# A minibinder against the CinA C-terminal domain

The target was the CinA C-terminal domain from Oxalobacteraceae.

Target sequence: MKIVTAESCTAGLIASTLAEPPGCGSWLESAYVTYSEDAKMEALDVSEDTIEQYGLTSEEVACAMAEGALKTAKANLALATTGVAGPSAGDGDVPVGTVCLAWTFKCDNGFRHFSETAHFDGDRNQVRQAATEFALKRVPHYHQKLLTTLTVS

Starting binder sequence: DRRRIAAVLIALMEDFDAFTRVAQEIVRLRDRIRRGDAGLEPRLRRLEAKFDRSSDYFLDRYEDAFRQ

All structures and binding effects described here were computed, not measured.

## The first helix and its neighbors

The first candidate changed binder alanine 6 to isoleucine and isoleucine 26 to valine, which was expected to lower affinity. Both sat in the first helix, where Ala6 had only grazed target Thr17 and Leu136, and Ile26 had made no consistent contact. The candidate could not be placed reliably on the target, so the cause remained open, and the starting sequence stayed the working design.

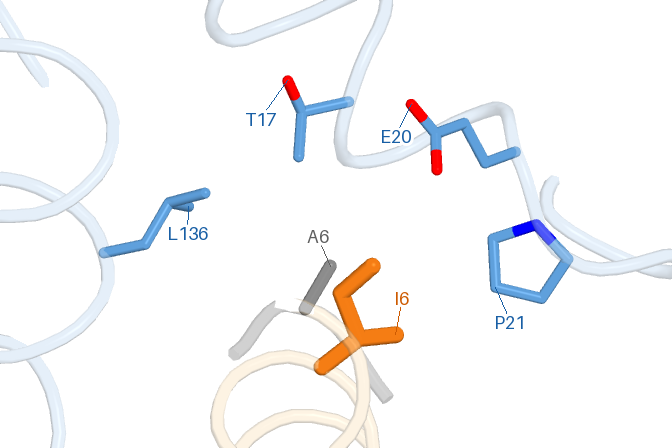
Binder alanine 6 to isoleucine, with the old side chain in gray, the new one in orange, and target Thr17, Glu20, Pro21 and Leu136 in blue. Dashes in these pictures mark polar contacts in a single prediction; the text goes by what most predictions agree on, which may be fewer bonds.

Following the substitutions isoleucine 5 to glutamine and alanine 23 to methionine, the binder was predicted to bind far less tightly. Ile5 had rested against target Glu133, Leu136 and Lys137, while Ala23 had brushed target Leu147 and Thr151. A polar amide may have replaced isoleucine's packing poorly, but no dependable complex emerged and neither substitution was tested alone.

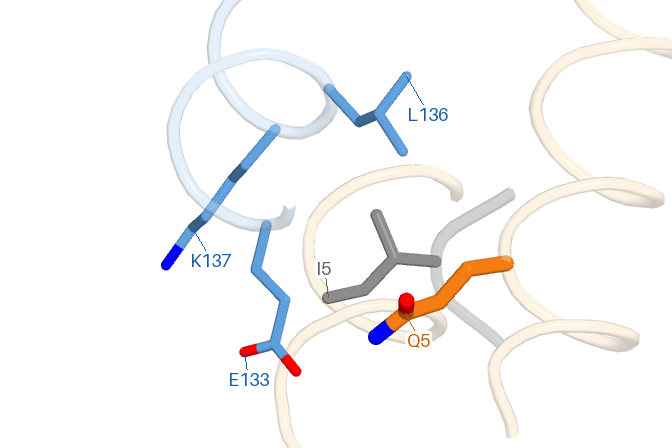
Binder isoleucine 5 to glutamine, beside target Glu133, Leu136 and Lys137.

With alanine 23 to methionine and phenylalanine 51 to tyrosine applied, modelled binding was reduced. Phe51, in the binder's second helix, had leaned on target Leu147, so tyrosine brought a hydroxyl to a nonpolar contact. Either that or the added bulk at position 23 could have been responsible; the binding geometry was too uncertain to tell.

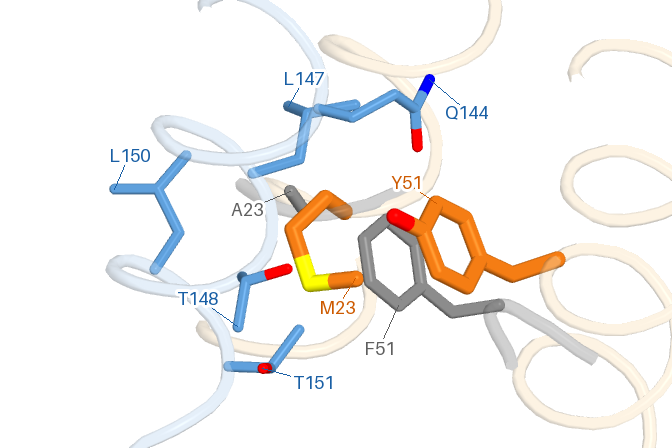
Binder alanine 23 to methionine and phenylalanine 51 to tyrosine, near target Gln144, Leu147, Thr148, Leu150 and Thr151.

Changing leucine 9 to asparagine in the binder was expected to lower affinity. Leu9 had nestled against target Leu136, Val139 and Pro140. Although the new structure was unreliable, a polar side chain plausibly suited this hydrophobic patch less well, since burying an amide without hydrogen-bond partners costs energy.

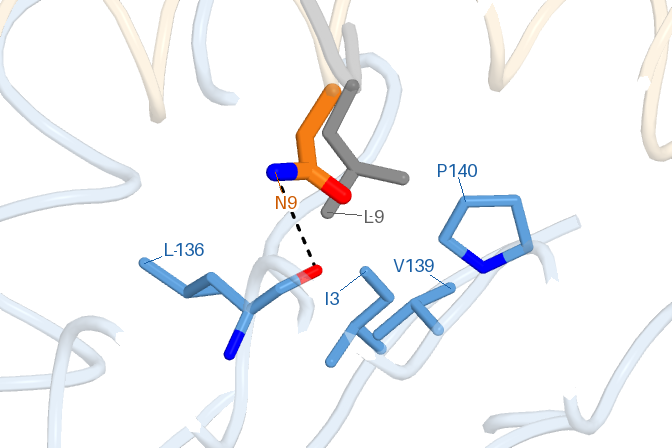
Binder leucine 9 to asparagine, among target Ile3, Leu136, Val139 and Pro140.

After aspartate 1 was changed to lysine and arginine 2 to glutamate, the binder was predicted to hold the target less tightly. Asp1, just before the first helix, had made a backbone hydrogen bond to target Glu133. Arg2 had lain against target Leu13, Thr17, Thr132 and Glu133, with a hydrogen bond to Thr17 and a salt bridge to Glu20. Glutamate might have been repelled by those acidic neighbors, but two charges were reversed together and no trustworthy placement was found.

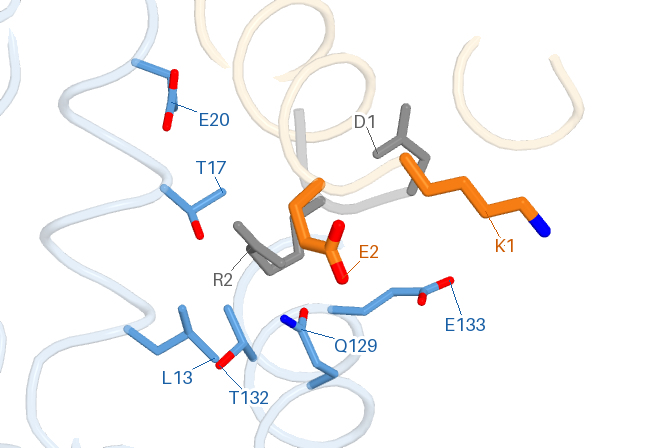
Binder aspartate 1 to lysine and arginine 2 to glutamate, near target Leu13, Thr17, Glu20, Thr132 and Glu133.

With leucine 9 changed to glutamine, computed binding was greatly reduced. As with asparagine, polarity facing target Leu136, Val139 and Pro140 was the likely problem. No reliable structure was available to explain why the longer amide fared worse.

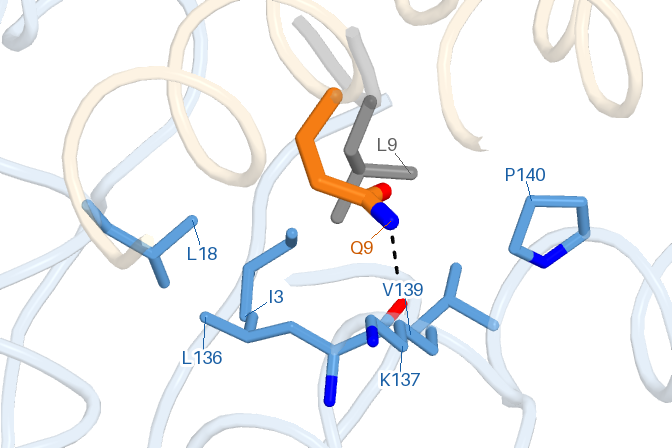
Binder leucine 9 to glutamine, facing target Leu136, Val139 and Pro140.

## Along the target's C-terminal stretch

Changing arginine 30 to glutamine and tyrosine 62 to methionine in the binder was expected to raise affinity. Gln30, in the first helix, kept the hydrogen bond to the backbone of target Thr151. Met62, in the second, kept the packing against target Pro140, which binder Phe58 now also reached. Flexible methionine may have let its neighbor settle, though the two effects could not be separated. Both substitutions entered the working design.

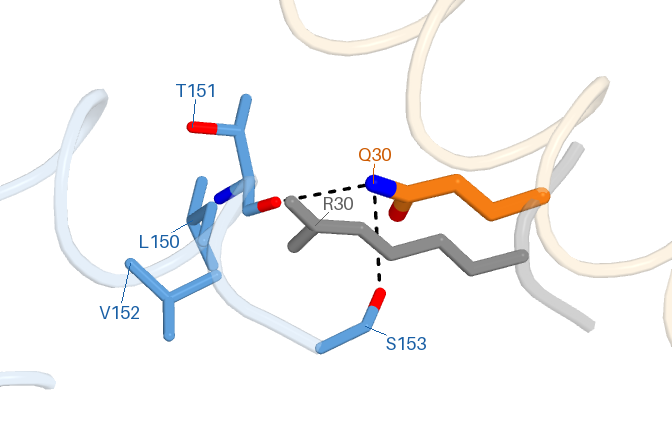
Binder arginine 30 to glutamine, beside target Leu150, Thr151, Val152 and Ser153.

Following the substitution phenylalanine 16 to methionine, the binder was predicted to bind more tightly. From the first helix, Phe16 had touched target Met1, Val139, Pro140 and His143. Met16 retained only Met1 and His143 but added a backbone hydrogen bond to the latter. Binder Asp17 gained packing against target Met1, and binder Ala23 and Val27 against target Leu150, although Phe58 left target Pro140. The slimmer side chain perhaps seated the helix better, and it was kept.

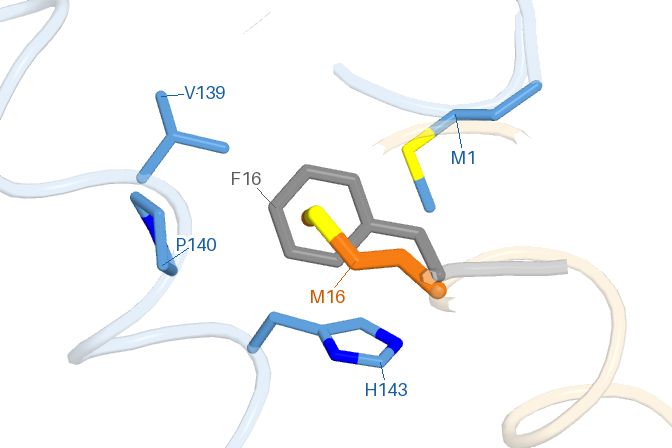
Binder phenylalanine 16 to methionine, among target Met1, Val139, Pro140 and His143.

With phenylalanine 66 changed to valine, late in the second helix, modelled binding was enhanced. The ring had covered target Lys137 and Pro140, whereas valine reached only Lys137. Binder Ile10, Met13 and Phe58 picked up target Leu18, Lys2 and His143, respectively, while binder Leu9, Met16 and Val27 each lost a contact. This mixed exchange did not clearly explain the gain. Val66 joined the working design.

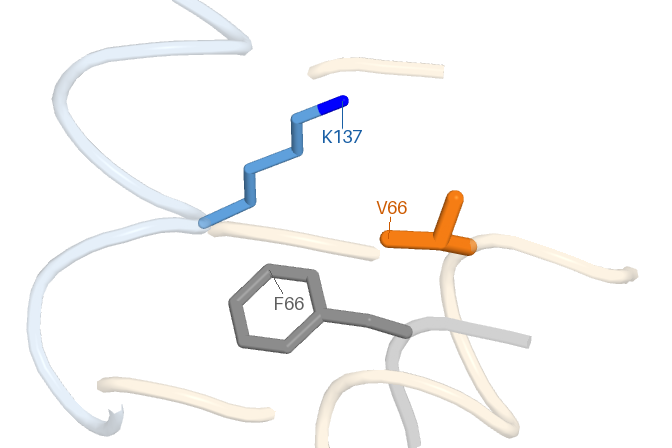
Binder phenylalanine 66 to valine beside target Lys137, with the old binder laid onto the new pose.

## The middle of the interface and the binder's N-terminus

Changing leucine 9 to valine in the binder was expected to lower affinity. Leucine had touched target Leu136 and Val139, but valine reached only Val139, and binder Leu59 and Met62 lost target His141 and Lys137, respectively. Taken with the two amides, this suggested that position 9 needed reach as well as hydrophobicity.

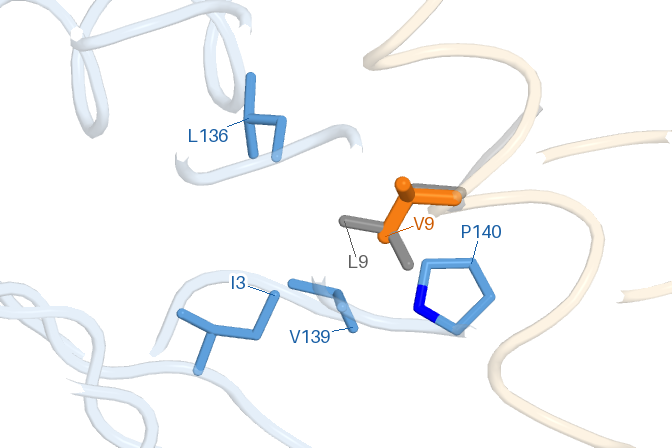
Binder leucine 9 to valine, near target Ile3, Leu136, Val139 and Pro140.

Following methionine 13 to tyrosine and phenylalanine 19 to tryptophan, both in the first helix, the binder was predicted to bind about as tightly as the working design. Tyr13 kept target Met1, Lys2 and Ile3 and traded Trp27 for Leu77, while Trp19 touched target Leu147 as phenylalanine had. The substitutions may have been individually neutral or may have offset each other. Neither was carried forward.

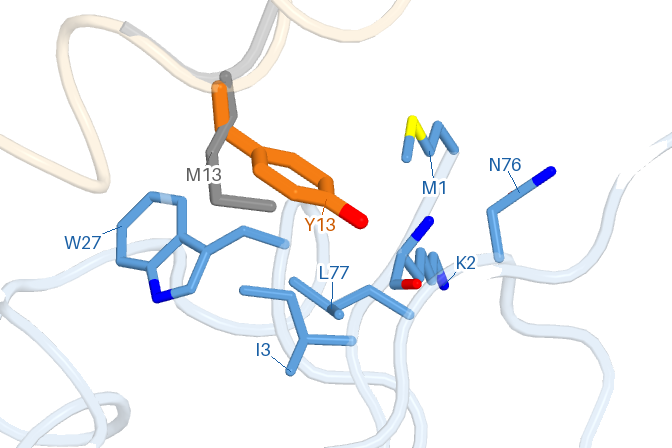
Binder methionine 13 to tyrosine, among target Met1, Lys2, Ile3, Trp27 and Leu77.

With aspartate 1 to serine and phenylalanine 58 to isoleucine applied, computed binding was greatly enhanced. Asp1 had by then only skimmed target Glu133, whereas Ser1 formed a backbone hydrogen bond to it. In the second helix, position 58 switched from target His143 to Pro140. Binder Arg2 regained target Leu13 and Thr132, and Leu9 regained target Pro140, though binder Met13 and Met16 gave up contacts. Removing a negative charge near a glutamate could have helped, as could a compact side chain against the proline. Both substitutions were kept, their separate contributions unknown.

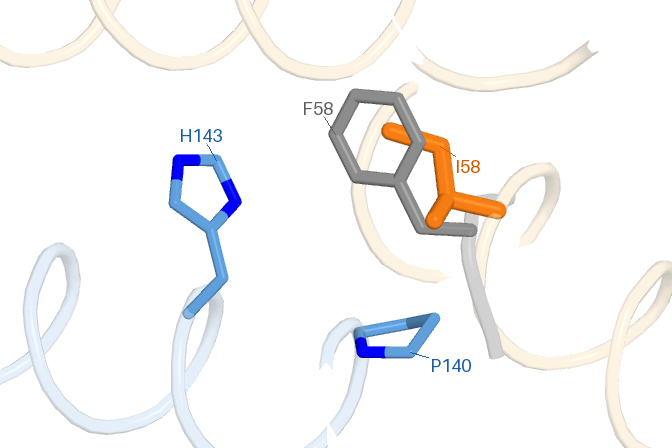
Binder phenylalanine 58 to isoleucine, beside target Pro140 and His143.

Phenylalanine 19 to tryptophan, now tried alone, was expected to lower affinity. In this working design Phe19 spanned target His143, Gln144 and Leu147, but tryptophan held only Leu147. Binder Ser1 also lost its hydrogen bond, and new ones from binder Met16 and Ser55 apparently did not compensate. The larger ring seemed to fit less well in this setting.

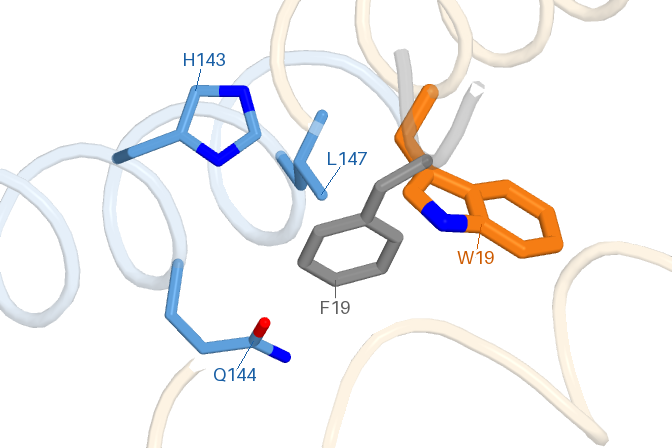
Binder phenylalanine 19 to tryptophan, against target His143, Gln144 and Leu147.

After methionine 62 was changed to aspartate, the binder was predicted to bind far less tightly. Methionine had stretched across target Lys137 and Pro140; aspartate touched only Pro140 and formed no salt bridge with the lysine. Binder Ser1, Met13 and Phe19 also lost contacts. Tyrosine and methionine had both offered nonpolar surface here, which a short, charged side chain probably could not replace.

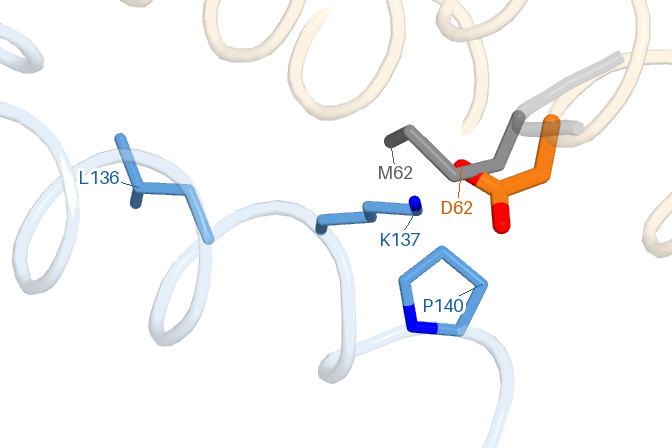
Binder methionine 62 to aspartate, near target Leu136, Lys137 and Pro140.

With arginine 2 changed to methionine, modelled binding was sharply reduced. Methionine still met target Leu13, Thr132 and Glu133 and added Gln129, but lost the Thr17 contact, the Glu20 salt bridge and the backbone hydrogen bond to Glu133. Packing alone seemed insufficient. Consistent with the earlier glutamate candidate, this acidic region appeared to favor a positive charge.

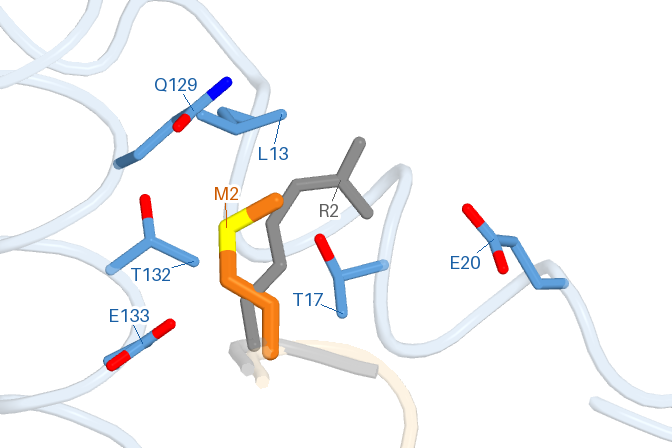
Binder arginine 2 to methionine, among target Leu13, Thr17, Glu20, Gln129, Thr132 and Glu133.

Changing serine 1 to aspartate and phenylalanine 19 to isoleucine in the binder was expected to lower affinity greatly. Asp1 kept the backbone hydrogen bond to target Glu133, while Ile19 retained target Leu147 but lost His143 and Gln144. Binder Arg2 slipped from target Leu13 and Thr132, and Leu9 from target Pro140. The restored charge, the missing ring or both may have mattered, and neither substitution was kept.

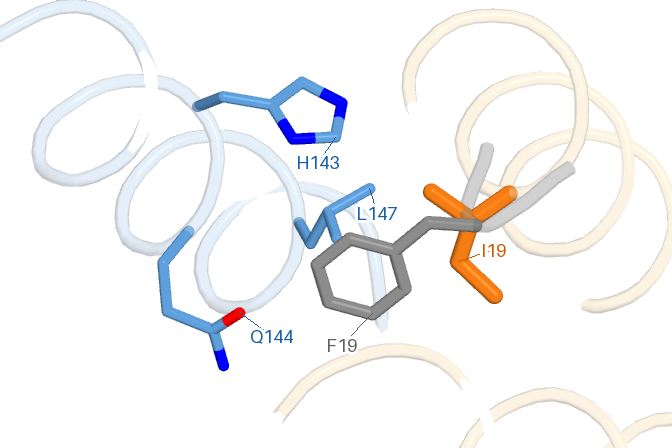
Binder phenylalanine 19 to isoleucine, beside target His143, Gln144 and Leu147.

## The whole interface

The best design was the working design carrying Ser1, Met16, Gln30, Ile58, Met62 and Val66. Its interface was modelled with confidence, and it was predicted to bind far better than the start.

Final sequence: SRRRIAAVLIALMEDMDAFTRVAQEIVRLQDRIRRGDAGLEPRLRRLEAKFDRSSDYILDRMEDAVRQ

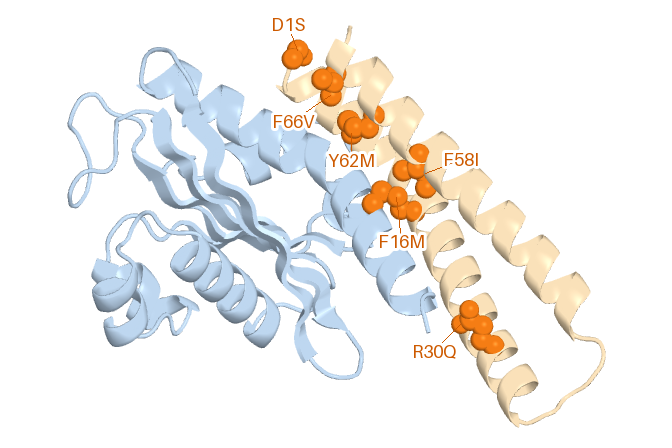
The final complex, with the target in pale blue, the binder in pale orange, and side chains that differ from the start as orange spheres.

At the binder's N-terminus, the predictions favored positive charge toward target Glu20, which formed salt bridges with binder Arg2 and Arg3. Along the first helix they favored well-fitted nonpolar side chains: leucine at position 9 for target Leu136, Val139 and Pro140, methionine at 16 for target Met1 and His143, and phenylalanine at 19 for target His143, Gln144 and Leu147. Binder Ile5, Ile10 and Met13 extended this packing, though none was tested alone.

In the second helix, the favored combination facing target Lys137 and Pro140 was Ile58, Met62 and Val66, all nonpolar and smaller than the aromatics they replaced. Of those gains only that of Val66 was isolated, and binder Ser1 and Gln30, which made hydrogen bonds at opposite ends of the interface, likewise arrived with other substitutions. The predictions disfavored losing arginine at position 2, a polar or shorter side chain at 9, tryptophan and possibly isoleucine at 19, and aspartate at 62.